Client: The target is a YtkA-like domain-containing protein from Alphaproteobacteria: MELDLSTTRPSSFKKFIVSVNSSLTPIAINKIHSWEIRVKTPDGRPVNDATITIIGGMPMHQHGMPTAPRVTKNLGQGRYLLEGMKFSMTGWWELIVQIDAGSFQDNVTFNLMLR

The starting design is a 94-residue minibinder: NLRLVYLLAKKYLNMVEKFLEEGKSDEEIRNAYKYANRKIVEFMGKEEELEEFKEDLEDLKNMLENAESIEEFEIIYKRIAKILEKVEKIIESQ

In silico complex, binder last:
Amino acid sequence: MELDLSTTRPSSFKKFIVSVNSSLTPIAINKIHSWEIRVKTPDGRPVNDATITIIGGMPMHQHGMPTAPRVTKNLGQGRYLLEGMKFSMTGWWELIVQIDAGSFQDNVTFNLMLR
Amino acid sequence: NLRLVYLLAKKYLNMVEKFLEEGKSDEEIRNAYKYANRKIVEFMGKEEELEEFKEDLEDLKNMLENAESIEEFEIIYKRIAKILEKVEKIIESQ
Repeated sequence: MELDLSTTRPSSFKKFIVSVNSSLTPIAINKIHSWEIRVKTPDGRPVNDATITIIGGMPMHQHGMPTAPRVTKNLGQGRYLLEGMKFSMTGWWELIVQIDAGSFQDNVTFNLMLR
Repeated sequence: NLRLVYLLAKKYLNMVEKFLEEGKSDEEIRNAYKYANRKIVEFMGKEEELEEFKEDLEDLKNMLENAESIEEFEIIYKRIAKILEKVEKIIESQ
């Protein structure tokens, strides 16, 4: 199966365009680090009132994330600091980003292939 | 949100179908089934609009706790697919 590894994707109902960026490049296994999540409307306006939650797992290994990452800061300009990221092994990881902003709820899934 | 749960569930069913088409190993197929079934039952179980399926979802949850073989996961998968057909009709009626 060919995975979409894009780090910018439209959400499921296309209410948002969501981007993710790791502070650790390349991502090392078992290293706690942070991500920045950027949330915009499709026409490019920043979304500053989002509540964001993350659910991570490995489809091939029945693993969740070893940590519970959470948004700790609203950085403005639609940017959110997600702290507590950690990946326990190499392989395919799936991250479901759930977004609640205003009267809209949406989600988007990102794929990572960690080596 | 019922529509988000439906879309997520369809994505996981499609993931399993792709693995079957690609001839992945038995281990990979079993893990994909297990992961997909668990995620779908988890998200559907949290959805208030699916209260009419509460008993079905609880049965599926119990089956997942004990399932190990591809055959057992296929049974669960097929029941989930039937529930999703009904969910699709609920969504179309809204």

Where do they meet?

Consultant: The binder's first two helices and their connecting loop lie across target strands carrying I55, W92, E94 and I96, and reach target loops at M1, F13 and M58 to Q62. All structures and binding effects here are computed, not measured. Each variant is compared with the template, the best design so far.

Client: In binder helix 2, K39 only grazes target I55. What does K39R do?

Consultant: It is predicted to strengthen binding and becomes the template. R39 hydrogen bonds to the backbone of target G56, probably helped by arginine's longer reach and broad hydrogen-bonding head.

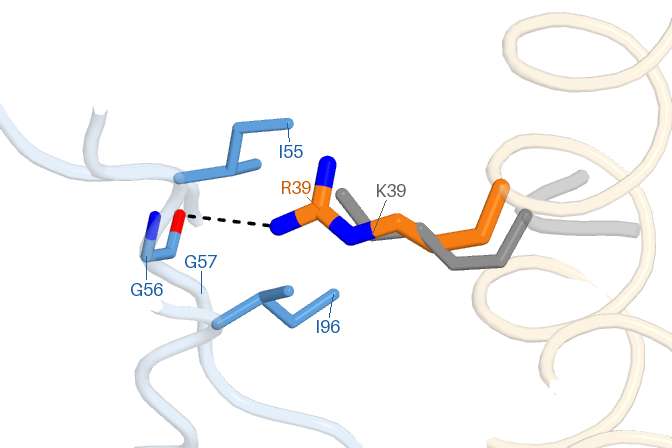
K39R near target I55, G56, G57 and I96, with the old side chain gray, the new one orange and target residues blue. Each close-up shows one of several predicted models, with close polar atoms joined by dashes; the text follows the consensus of the predictions, so the two can differ.

Client: In helix 1, R3 rests on target F13, and L4 on target F13, Q105 and D106. What if R3N and L4F come with R39K, which reverses the arginine at target G56?

Consultant: That variant is far inferior by the score. It has no reliable predicted placement, so the mutations cannot be judged separately.

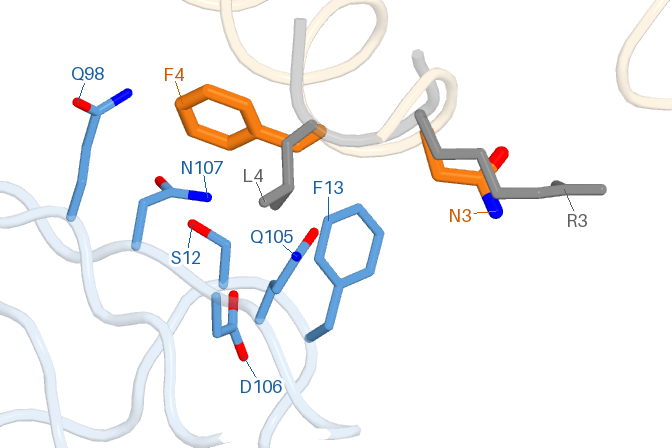
L4F and R3N near target S12, F13, Q105 and D106.

Client: Y12 in helix 1 lies against target E94 and hydrogen bonds to it. How does Y12F fare?

Consultant: It underperforms in silico. The ring contacts target I96, but without a hydroxyl it cannot bond to E94, which likely explains the loss.

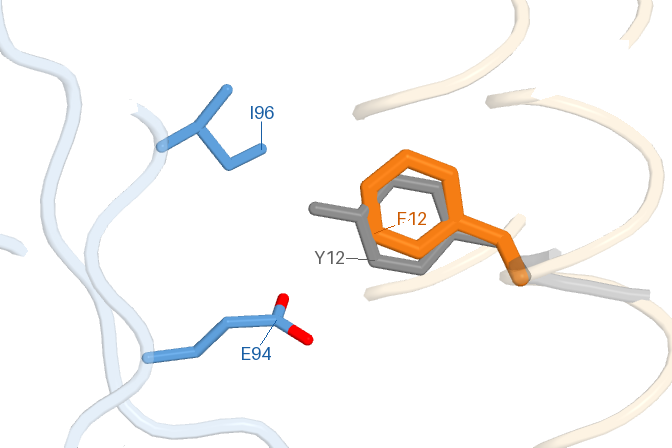
Y12F with target E94 and I96.

Client: And L4F alone, replacing the leucine against target F13, Q105 and D106?

Consultant: It is predicted to bind much worse. F4 meets target N107 instead, and binder F43 loses target I96. The ring may be too bulky for the leucine's niche, shifting the helices.

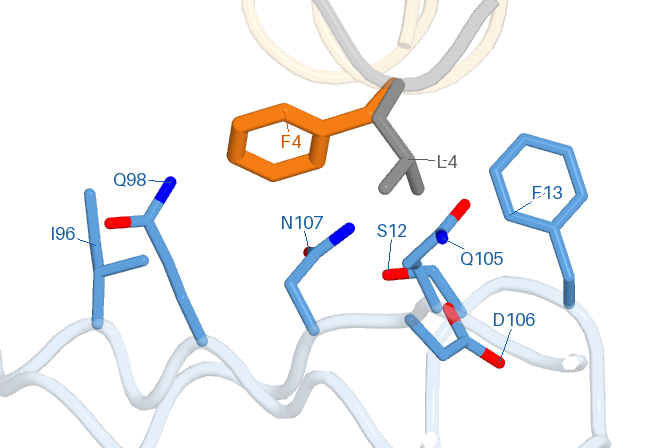
L4F among target F13, Q105, D106 and N107.

Client: K24, in the binder's loop, has no consistent target contact. What about K24Y?

Consultant: This variant is superior by the score and becomes the template. Y24 hydrogen bonds to the backbone of target M1 and leans on M1 and M60. Aromatic rings pair well with methionine, which may help here.

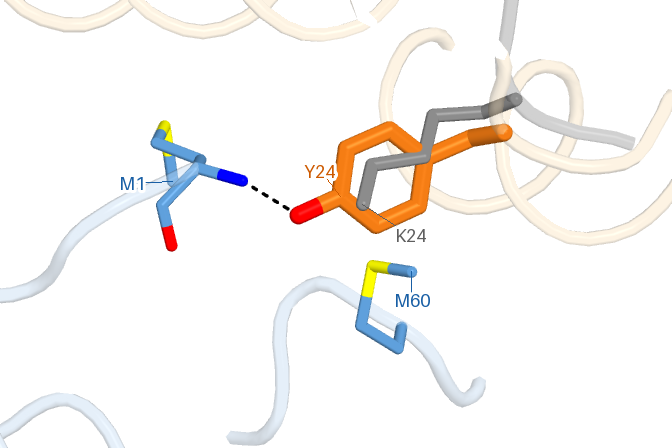
K24Y beside target M1 and M60.

Client: Back at the leucine touching target F13, Q105 and D106, what does L4A do?

Consultant: It is predicted to weaken binding greatly. Alanine only skims target F13, D106 and N107. Binder L8 loses target N107, while F43 gains target Q98. With phenylalanine also unfavorable, the niche seems to suit leucine's size and shape.

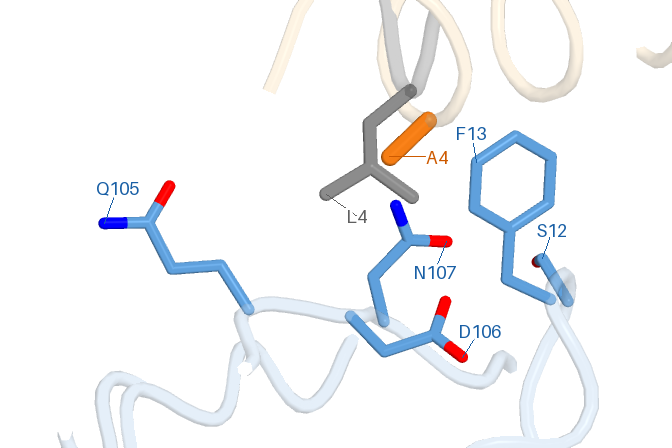
L4A near target F13, Q105, D106 and N107.

Client: A32 in helix 2 brushes target P59. How does A32L compare?

Consultant: It outperforms the template in silico and replaces it. L32 touches target P59 and M60 only lightly, while binder L8, M15 and Y24 lose target N107, P59 and M1 respectively. These contacts do not explain the gain.

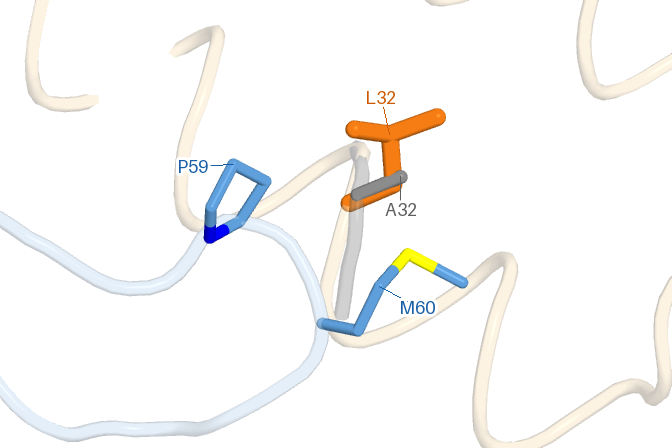
A32L beside target P59 and M60.

Client: F43 in helix 2 sits against target I55 and I96. What happens with F43Y?

Consultant: Binding is predicted to weaken. Y43 hydrogen bonds to target Q98 instead, and R39 loses its bond to target G56, although binder K18 gains target M1. The hydroxyl may draw the ring away from its nonpolar partners.

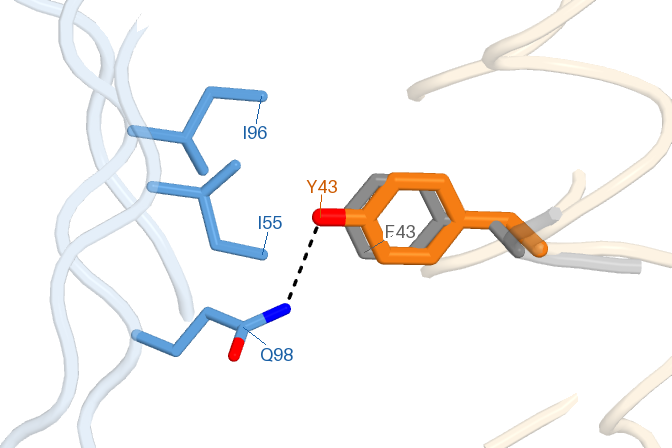
F43Y with target I55, I96 and Q98.

Client: And F43T, at that same spot against the target isoleucines?

Consultant: It is inferior by the score. T43 makes no lasting target contact, though K18 again gains target M1. Both replacements give up the isoleucine patch, which suggests it favors a large, wholly nonpolar side chain.

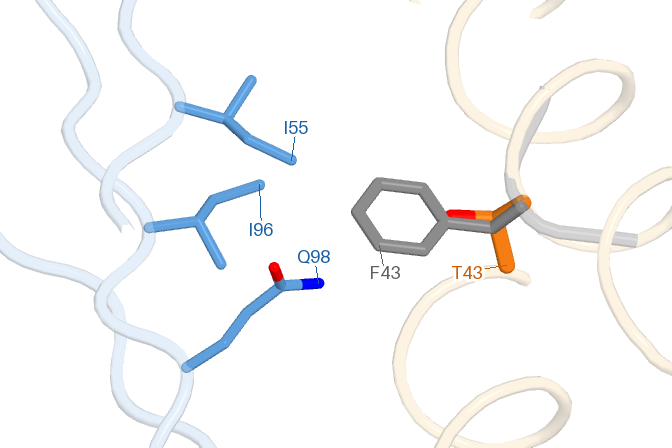
F43T near target I55, I96 and Q98.

Client: E28 in helix 2 lies along target M60. What does E28W bring?

Consultant: A large drop in predicted binding. W28 reaches target M1, M60 and W92, but binder F19 and Y24 lose M60, and N31 loses its bond to that residue's backbone. The indole probably crowds out its neighbors.

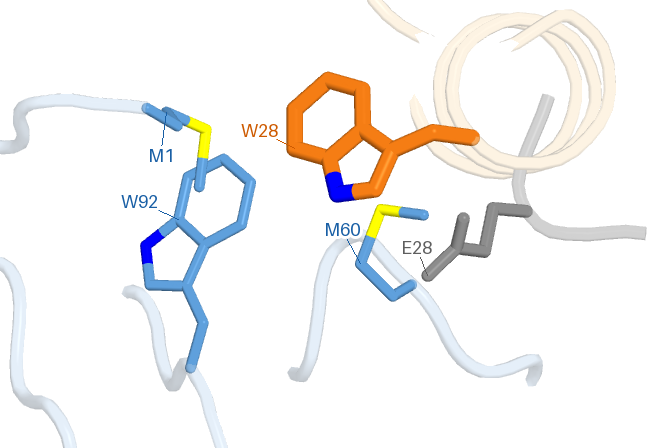
E28W among target M1, M60 and W92.

Client: N31 in helix 2 touches target M60 and hydrogen bonds to its backbone and to target Q62. Suppose N31R is combined with L4V, at the target's F13 niche, and F43I, at its isoleucine patch?

Consultant: The combination underperforms badly in silico, and no dependable complex emerges. Several contact regions change at once, so no single mutation can be blamed.

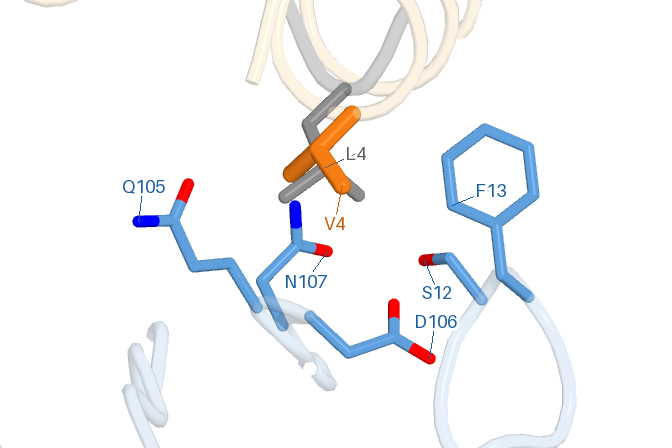
L4V near target F13, Q105 and D106.

Client: F19 in helix 1 contacts target M1, M60 and W92, and K34 in helix 2 contacts target Q62. What about F19Y and K34Y with N31I, replacing the asparagine bonded to target M60 and Q62?

Consultant: This variant is predicted to bind far worse, and its position on the target is uncertain. Isoleucine cannot make asparagine's side-chain hydrogen bonds, but its share of the loss is unknown.

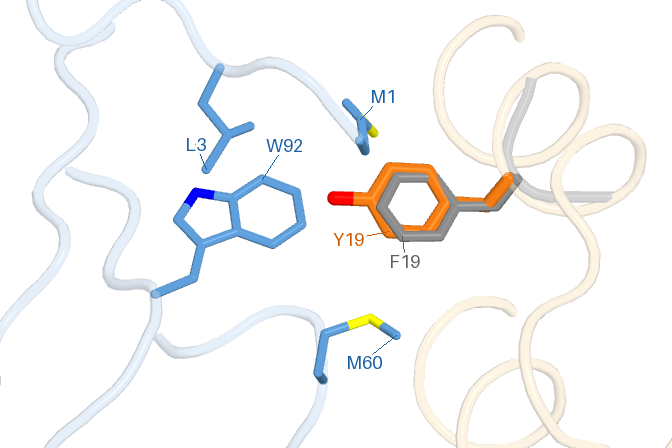
F19Y near target M1, L3, M60 and W92, with the variant laid onto the earlier design's pose.

Client: L7 in helix 1 touches target F13, F19 touches target M1, M60 and W92, and Y24 touches target M60 and bonds to M1's backbone. What do L7K, F19L and Y24K do together?

Consultant: They are predicted to strengthen binding, and all enter the template. K7 keeps target F13, touches S12 and hydrogen bonds to its backbone. L19 keeps target M1 and W92, and the restored K24 touches target M60. Binder K18, N31 and L32 gain contact with target M1, H61 and M60 respectively. The new bond and repacking around the methionines may both help, but no mutation is isolated.

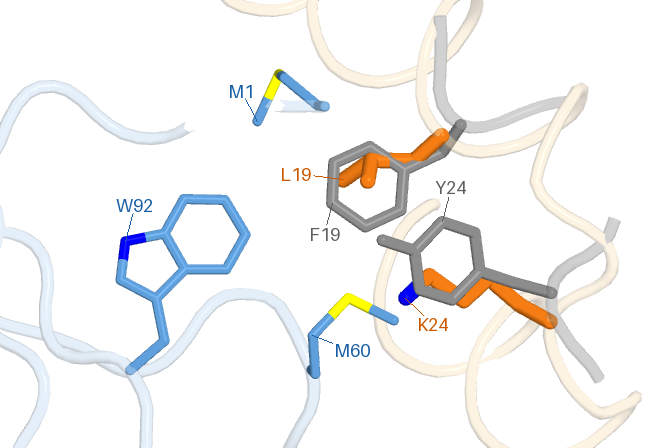
F19L and Y24K with target M1, M60 and W92.

Client: N31 now touches target M60 and H61 while bonding to M60's backbone and Q62. How does N31T alone fare?

Consultant: By the score, it is far inferior. T31 keeps the touches but neither hydrogen bond, and binder K24 and Y35 lose their packing against target M60 and E94 respectively. Threonine is probably too short to stand in for the amide.

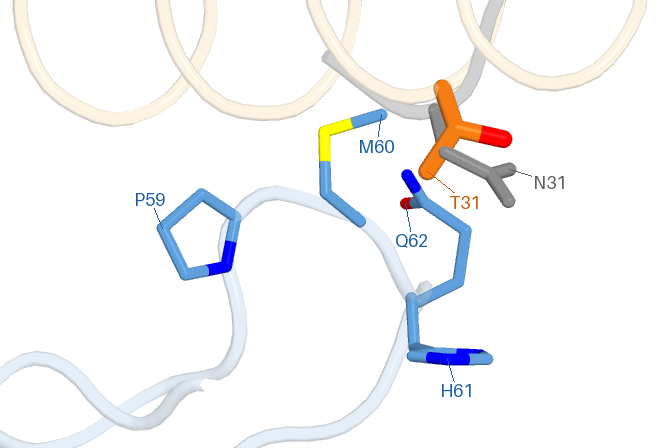
N31T beside target M60, H61 and Q62.

Client: K18 in helix 1 rests against target M1. What about K18F?

Consultant: It is predicted to bind worse. F18 touches the same methionine, so the contacts offer no clear reason.

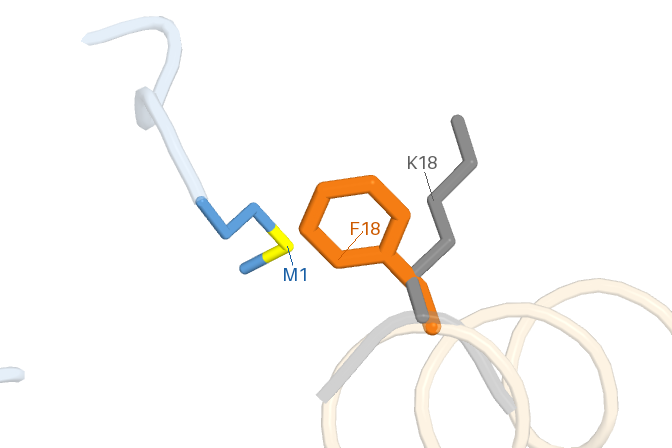
K18F beside target M1.

Client: K11 in helix 1 forms a salt bridge with target E94, L19 touches target M1 and W92, and R30 in helix 2 grazes target Q62. What comes of K11P, L19W and R30Q?

Consultant: Predicted binding weakens sharply, with no trustworthy docking arrangement. Proline removes the charge and tends to break helices, making it a plausible cause, though the other mutations may contribute.

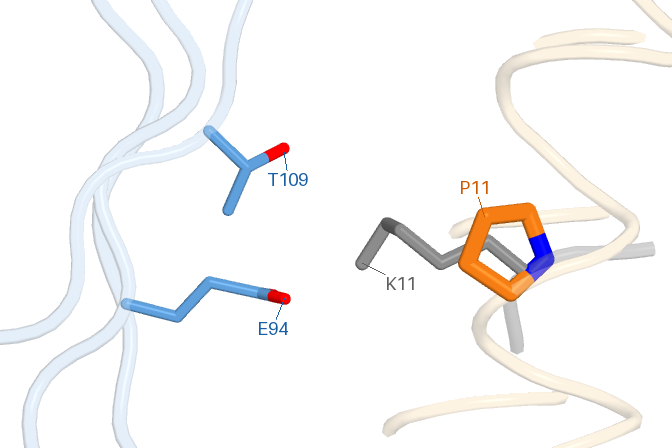
K11P near target E94 and T109, with the variant laid onto the earlier design's pose.

Client: E22 in the loop lies against target M1 and hydrogen bonds to its backbone. What does E22R do?

Consultant: It underperforms by a wide margin in silico, leaving the complex poorly defined. M1 begins the target chain, so its positive amino end may suit glutamate and repel arginine.

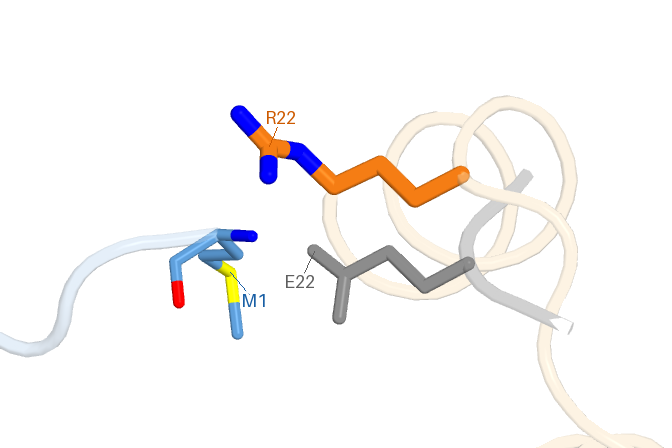
E22R beside target M1.

Client: Returning to the glutamate along target M60, how about E28D?

Consultant: That variant is inferior by the score. D28 still touches target M60, but K24 loses it, and N31 loses target H61 while gaining a backbone hydrogen bond with Q62. As with tryptophan, a change of size seems to disturb the neighbors.

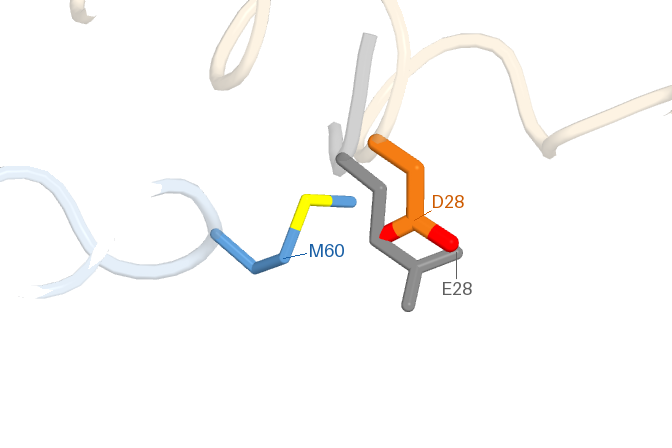
E28D beside target M60.

Client: M15 in helix 1 contacts target M1, P59 and W92, N31 bonds to target M60 and Q62, and R39 bonds to target G56. What about M15Y, N31R and R39K?

Consultant: Together they are predicted to bind much worse. Y15 loses target P59, R31 still bonds to target M60 and Q62 but loses H61, and K39 trades the G56 bond for contact with target I55. Binder K11 gains a bond to target T109, while L19 loses target W92 and K24 loses M60. Undoing the earlier arginine gain probably contributes, but the effects are entangled.

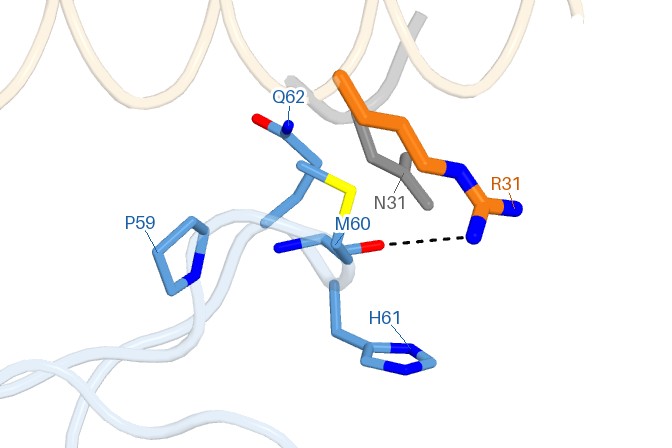
N31R beside target P59, M60, H61 and Q62.

Client: Which design comes out best overall?

Consultant: The template carrying L7K, F19L, A32L and K39R, with position 24 back at lysine. It is far superior to the start by the score, and its interface is predicted with confidence: NLRLVYKLAKKYLNMVEKLLEEGKSDEEIRNLYKYANRRIVEFMGKEEELEEFKEDLEDLKNMLENAESIEEFEIIYKRIAKILEKVEKIIESQ

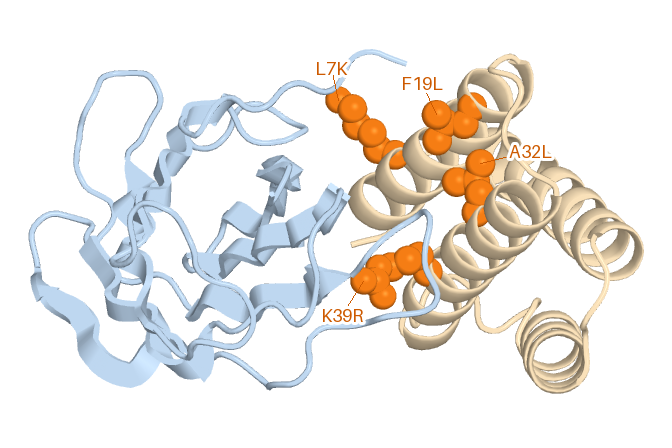
The final complex, with the target pale blue, the binder pale orange and side chains that differ from the start as orange spheres.

Client: What does this target want from a binder?

Consultant: The predictions favor well-fitted nonpolar side chains: leucine at binder position 4 against target F13, and phenylalanine at 43 on target I55 and I96. Around target M1, P59, M60 and W92, the best design uses M15, L19 and L32, with K18 and E28 preferred over the replacements tried.

They also favor precise polar partners: Y12's hydroxyl for target E94, which binder K11 and Y35 also engage, E22 for target M1, N31 for target M60 and Q62, and R39 for target G56. Binder K7 adds a bond to target S12, though its separate value is unknown.

They disfavor phenylalanine or alanine at 4, hydroxyl-bearing residues at 43, resizing 28, reversing the charge at 22, removing the hydrogen bonds at 12 or 31, and probably proline within helix 1.